The starting design is an antibody Fv that sits against a mostly helical face of the bacterial exodeoxyribonuclease 7 small subunit, making nearly all its contacts through the heavy chain.

Target: MTTETPVEEMSFETAMQELERVVDQLERGDVALDASISLYERGAALKKRCEDELKRAEEKVAAITLDANGQPTGTQPLDAG

Starting design: VH: QVQLVQSGAEVKKPGASVKVSCKAFGYTFTYHVIHWVRQAPGQGLEWVGWIIPLFGISRYAQKFQGRVTMTRDTSISTAYMELSRLRSDDTAVYYCARGAQPYMRVFASWGQGTMVTVSS VL: DIQMTQSPSSVSASVGDRVTIACQASQYISNPLNWYQQRPGKAPQLLIYKASTLHSGVPSRFSGSGSGTDFTLTINSLQPEDFATYYCQQAYSSPVTFGGGTKLEIK

A model of the two together, with the target as the first chain:
């Protein structure tokens, strides 16, 4: 985990935690202007990562509820991660 | 050149909702926080919350949790504040204000205010 | 939450007077303390940030001082346009909080 992990490799939980940290740093306002701009850009990337991971989970659930002929079947167990 | 232009005055009955808009001009909308601050007639200033337009993330004063929603549309550089289950003591002028860079808690530019009156 | 106490709540003064307005934080806030002026019927306007830095375009007759818990706004040689309400605001921690205001009235 951590401050050096590329955003595109983060788990949803890690990305959410990092985004909260970015927001807290921006709110404190104790960084220089260029560092503040970099925090905004990092926050946007983290927000997109969180959204992408949520979308993948939603698509996986939807795929589980249809059979081979596209008819509703009910919920199947999700794969263990 | 920075300008924040708010929607017009609203008159509402208790229990209704109101949505106030704040359109930004003259700066990069997504790189500055938008704060909302209200002022009841004859009273002081009360912070309601903020939204970071780039993230769509907002935080609210505890008093307003559960009744306020702050949103934005970055394609038109506009922030919104919606307050629900209105009471007579929500009667106030509602201001949007732009946070400075890097000092997001410095309210460098203010909208003209939107009067919201809640009465029967 | 950090409470901000302004004193006095109102003050009467004449054009040309010197006026001092106090603002006290309920805990130490170092120096991120801002001052706003609100003329009747208008939105607030930033005067001073970080306790003593004048915002662009603010006349030099305005000055701010203090750190920690005790802060002061001083207006030298009052002008007719200075009769307004003044608010301090701490920017040290969330949630941001305002003083109760000081109304400066013509004597």

Every structure and binding effect here is a model's prediction, not an experimental finding. Binder residues carry H: (heavy) or L: (light) and are numbered sequentially along each chain; target residues have no prefix.

CDR-H2 covers a hydrophobic patch around L19, V23, L26 and Y40, with H:Y31 of CDR-H1 alongside, on I37 and Y40. CDR-H3 reaches across L26, A32, L33 and S36, while H:W50, H:R59, H:R105 and L:S94 converge on the acidic E27. Each variant is built on the template, meaning the best design so far, and compared with it.

The first swap is H:L54M in CDR-H2, where leucine rests on Y40 and A44. With H:L54M, the binder is predicted to hold the target more firmly, and this variant becomes the template. Methionine touches the same residues, so the contacts do not explain the gain; its flexible, unbranched chain may settle more easily against the helix.

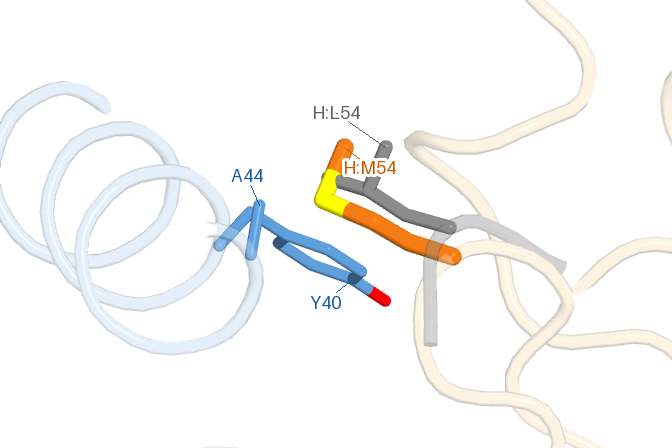
H:L54M beside Y40 and A44, with the old side chain gray, the new one orange and target residues blue. Only one of the repeated predictions is pictured each time, with dashes for its possible hydrogen bonds; only those that persist from model to model count as bonds in the text.

H:R105F replaces a CDR-H3 arginine that lies against E27 and forms a salt bridge with it. This variant is a drop, with far worse predicted binding. The model finds no reliable pose, plausibly because phenylalanine offers the carboxylate neither a charge nor a hydrogen bond.

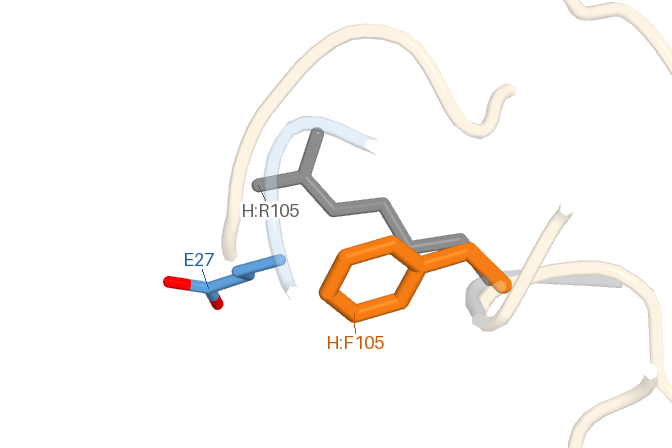
H:R105F near E27, with the variant laid onto the earlier design's pose.

H:F55V shrinks the CDR-H2 side chain that lies among L19, V22, V23, L26, Y40 and G43. The change seems to hurt predicted binding badly and is set aside. No trustworthy pose emerges; on this template, valine may leave too much of the hydrophobic patch uncovered.

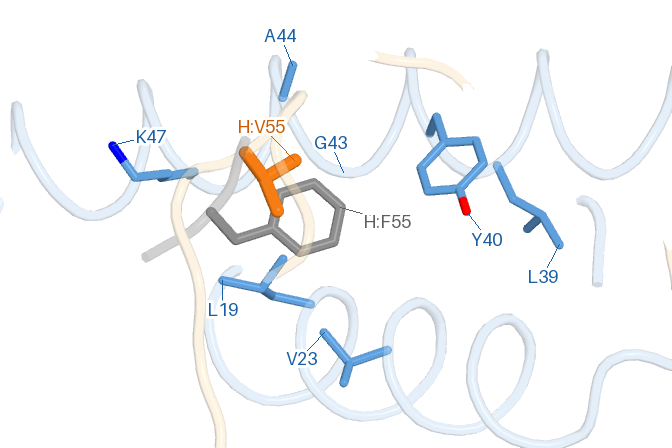
H:F55V among L19, V23, Y40, G43 and neighboring target residues.

H:V33A+H:G56D alters a CDR-H1 valine that only grazes Y40 and a CDR-H2 glycine with no lasting target contact. The pair boosts predicted affinity, and both swaps enter the template. H:A33 still grazes Y40, and H:D56 brushes K47. Attraction between aspartate and lysine could contribute, but the contacts are faint and neither swap can be credited alone.

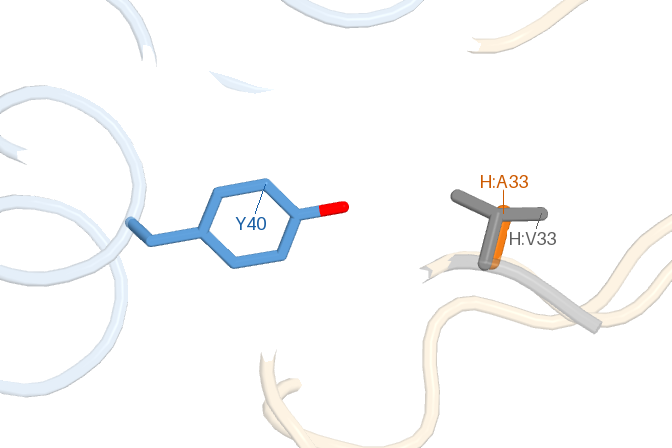
H:V33A beside Y40.

H:P102G removes a CDR-H3 proline that leans on A32 and L33. With this swap, the modelled binder grips the target more firmly, so the glycine is carried forward. Its backbone hydrogen-bonds to S36 and to the backbones of D30 and V31. Nearby, H:Q101 shifts its packing from Y40 to L33 and S36. Glycine has the amide hydrogen and flexibility that proline lacks, which probably lets CDR-H3 pair with the target's loop.

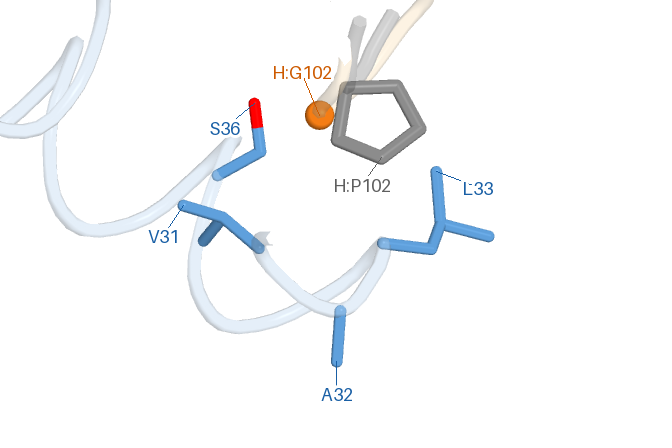
H:P102G with V31, A32, L33 and S36.

In H:H32Y+H:R105F, the outgoing CDR-H1 histidine skims Y40, while the arginine bonds to both the side chain and backbone of E27. The variant is dropped, as it is predicted to bind far worse. H:Y32 remains marginal, and H:F105 touches E27 without either polar bond. Losing the arginine is the likely cause, given the result for H:R105F alone.

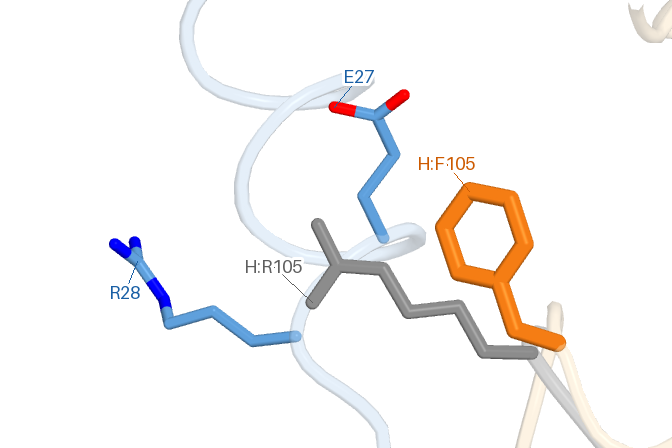
H:R105F beside E27 and R28.

H:Y31A+H:R105Y changes the same arginine along with the tyrosine that covers I37, Y40 and E41 and hydrogen-bonds to E41. In the model the change seems to hurt severely, and the template stands. There is no dependable pose to inspect. Alanine cannot match the ring's reach and tyrosine has no positive charge for E27, so either swap could contribute.

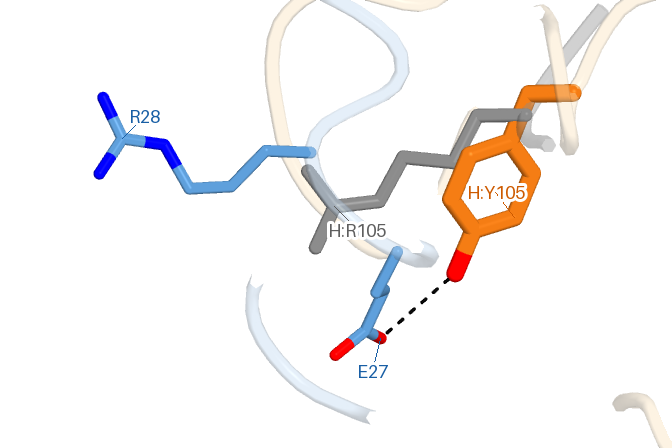
H:R105Y beside E27 and R28.

H:M104N puts a small amide where a CDR-H3 methionine lies on L26 and E27. The mutation compromises predicted affinity and is not kept. Asparagine hydrogen-bonds to the E27 backbone but leaves L26, while H:W50 loses its bond to E27 and H:Y103 its bond to D30. The new polar contact apparently cannot repay those losses.

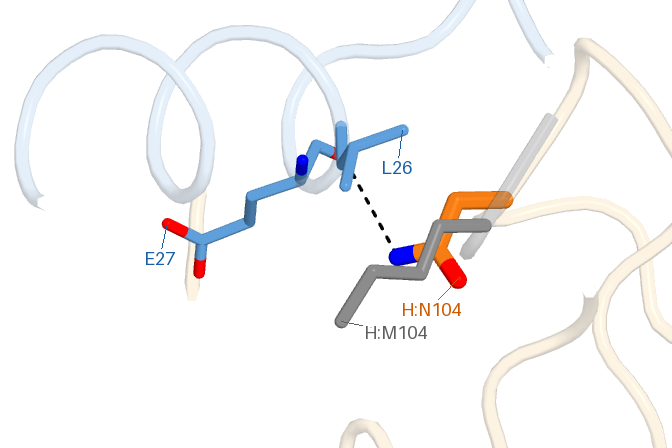
H:M104N against L26 and E27.

H:F55V returns on the current template, where phenylalanine spans the hydrophobic patch, including A44, and its backbone bonds to K47. With valine here, the binder is predicted to hold the target about as firmly, and the template is unchanged. H:V55 keeps that bond and contacts G43 and K47, while H:I57 picks up V23. The swaps adopted since the earlier attempt may make the interface less dependent on the ring.

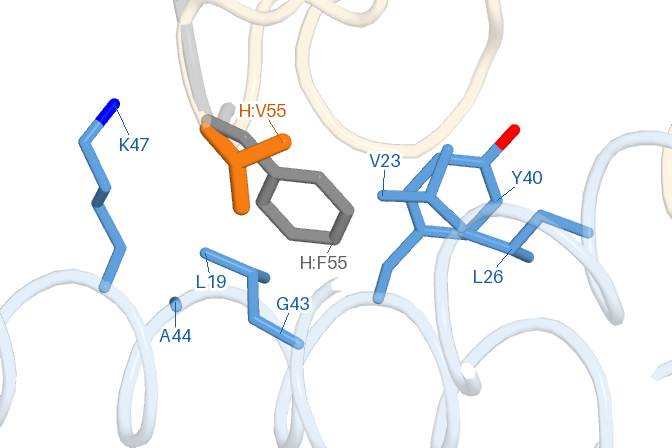
H:F55V with target residues including V23, L26, G43 and K47.

H:M54F sets an aromatic ring where methionine meets Y40 and A44. This one is a drop: computed binding is far worse. The model cannot place the binder with confidence, but a rigid ring may be too bulky so close to the helix.

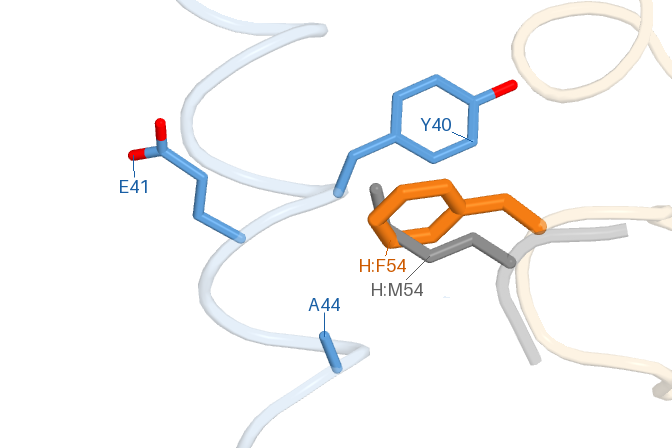
H:M54F beside Y40, E41 and A44.

H:Q101L exchanges the CDR-H3 glutamine that contacts L33 and S36 and hydrogen-bonds to the latter. The change seems to do little to predicted binding, so glutamine stays. Leucine gives up the bond but extends its packing to I37 and Y40, which looks like an even trade.

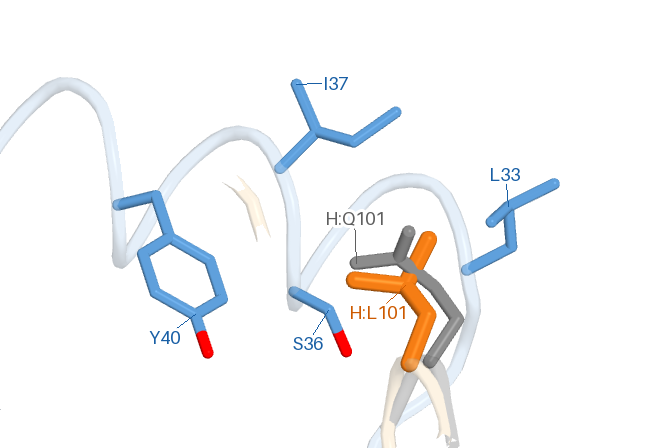
H:Q101L among L33, S36, I37 and Y40.

H:W50F+H:F55S alters two CDR-H2 aromatics: the tryptophan that touches V23 and hydrogen-bonds to E27, and the phenylalanine on the hydrophobic patch. The pair severely compromises predicted affinity and is discarded. H:F50 only rests against E27, and H:S55 retains just A44 and the backbone bond to K47. Losing nonpolar cover and the indole hydrogen bond together is probably too much, though the shares cannot be separated.

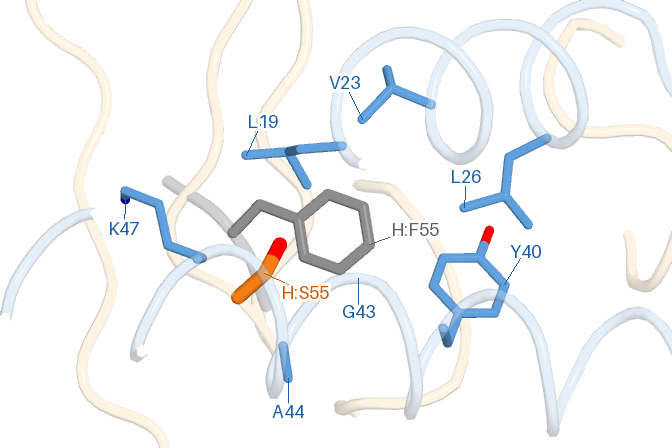
H:F55S with L19, V23, Y40, A44 and nearby target residues.

H:Y31R+H:M54L replaces the tyrosine on I37, Y40 and E41, and restores leucine where methionine touches Y40 and A44. With both, the binder is expected to hold the target far less firmly, and neither is kept. H:R31 forms a salt bridge with E41 and keeps I37 but leaves Y40; H:L54 has methionine's partners. Leucine has already fared worse than methionine, and losing the tyrosine ring may add to the cost.

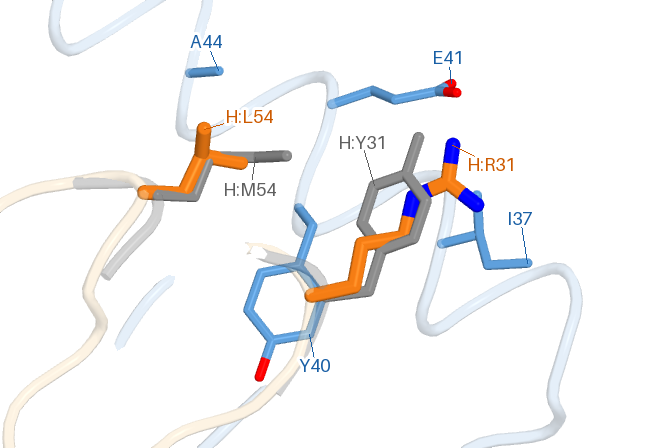
H:Y31R+H:M54L along I37, Y40, E41 and A44.

H:F55Y adds a hydroxyl to the ring lying between V23, L26 and Y40. The variant shows no real gain or loss in predicted binding, and phenylalanine stays. Tyrosine covers most of the same patch and hydrogen-bonds to the backbones of L39 and Y40, but the bond to K47 goes. The new bonds may only offset that loss and the cost of burying a hydroxyl.

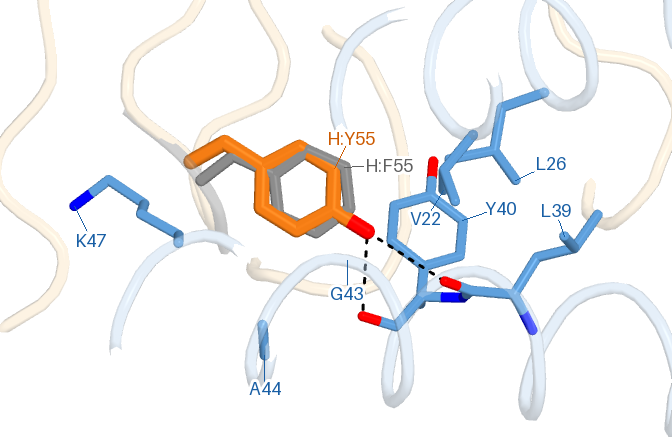
H:F55Y with target residues including L26, L39, Y40 and K47.

H:Y103F+L:S94T changes a CDR-H3 tyrosine that touches and hydrogen-bonds to D30, plus a CDR-L3 serine that now hardly reaches E27. The change seems to hurt modelled binding and is left out. H:F103 stays against D30 without the bond, while L:T94 gains one to E27. The missing tyrosine hydroxyl is a plausible cause, although neither swap is tested alone.

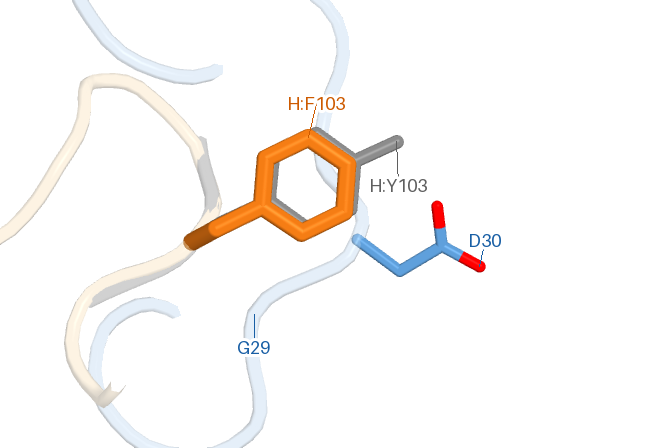
H:Y103F beside G29 and D30.

H:Q101M revisits the glutamine on L33 and S36. The mutation spares predicted affinity without improving it, so the template holds. Methionine keeps both neighbors and adds Y40; as with leucine, extra packing appears to balance the lost hydrogen bond to S36.

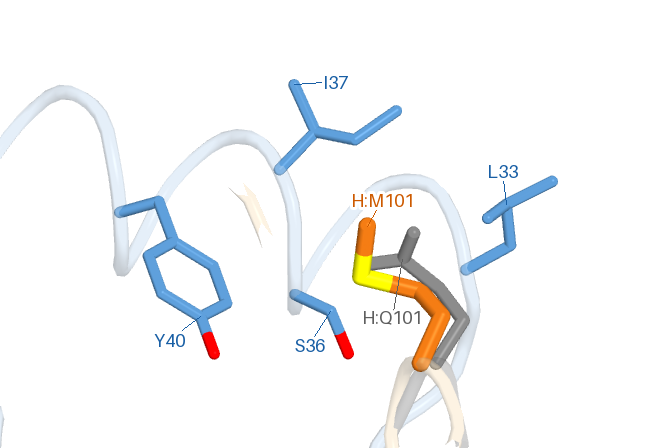
H:Q101M among L33, S36, I37 and Y40.

H:M54G removes the side chain resting on Y40 and A44. With glycine, the modelled binder holds the target about as firmly, and methionine is retained. H:G54 scarcely reaches A44, but H:F55, H:D56 and H:I57 all gain contacts with K47, while H:R59 loses its salt bridge to D24. The loop may compensate by resettling toward K47.

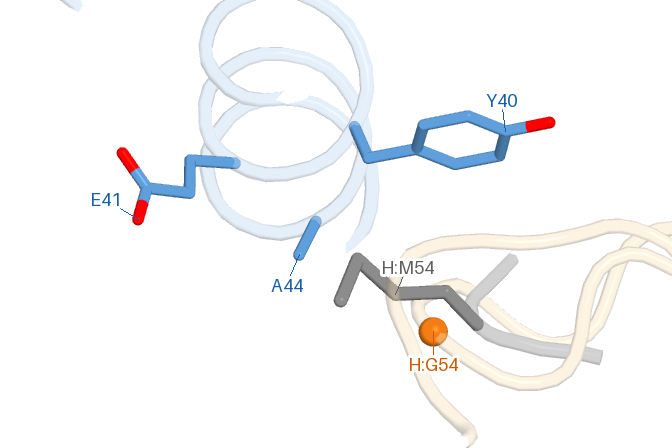
H:M54G beside Y40, E41 and A44.

H:Y31R+H:F55I replaces both the tyrosine on I37, Y40 and E41 and the phenylalanine on the hydrophobic patch. The variant is a drop, predicted to bind far worse. With no credible pose, the cause is uncertain; removing both rings from around Y40 may be more than the interface can absorb.

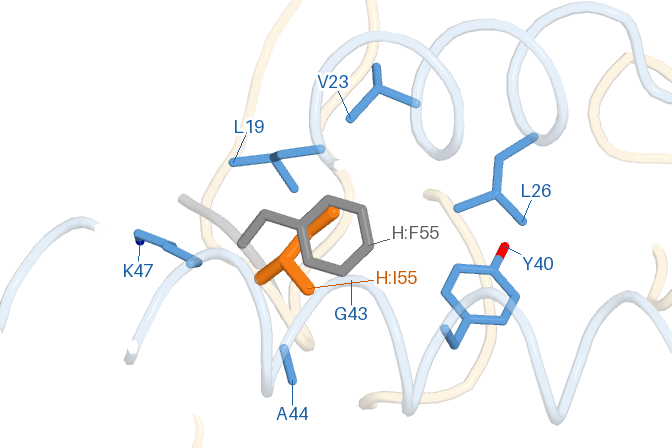
H:F55I with L19, V23, L26, Y40 and nearby target residues.

The best design is H:V33A+H:L54M+H:G56D+H:P102G. It has a confidently modelled interface and is predicted to bind far better than the starting design.

Final design: VH: QVQLVQSGAEVKKPGASVKVSCKAFGYTFTYHAIHWVRQAPGQGLEWVGWIIPMFDISRYAQKFQGRVTMTRDTSISTAYMELSRLRSDDTAVYYCARGAQGYMRVFASWGQGTMVTVSS VL: DIQMTQSPSSVSASVGDRVTIACQASQYISNPLNWYQQRPGKAPQLLIYKASTLHSGVPSRFSGSGSGTDFTLTINSLQPEDFATYYCQQAYSSPVTFGGGTKLEIK

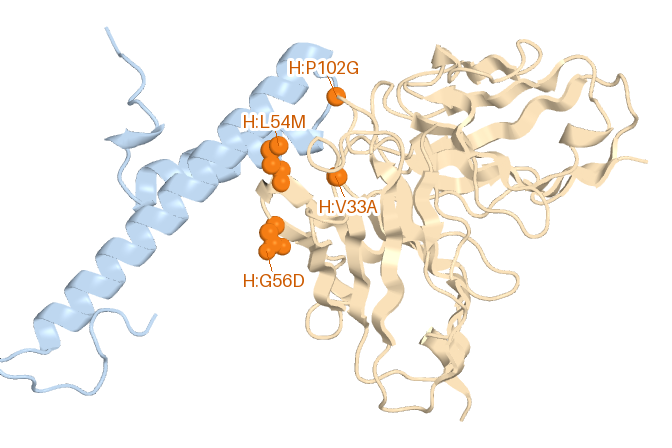
The whole final complex, with the target pale blue, the binder pale orange and side chains that differ from the start as orange spheres.

Against this target, the predictions favor polar partners for E27 and the adjoining loop, together with nonpolar cover on the helices. The clearest preferences are a positively charged arginine at H:105, facing E27, and glycine at H:102, whose backbone can pair with D30 and V31. Methionine at H:104, which reaches L26, does better than asparagine. H:Y31, H:W50 and H:Y103 combine packing with hydrogen bonds to acidic residues and look worth keeping, as do H:A33 and H:D56, though the evidence for all of these comes from paired swaps.

On the hydrophobic patch, phenylalanine or tyrosine is the safer choice at H:55, since valine is tolerated only on the later template. H:54 suits flexible methionine or tiny glycine, while H:101 accepts glutamine, leucine or methionine. The predictions argue against an aromatic ring at H:54 or H:105, and against removing the H:55 ring while also replacing H:Y31 or H:W50.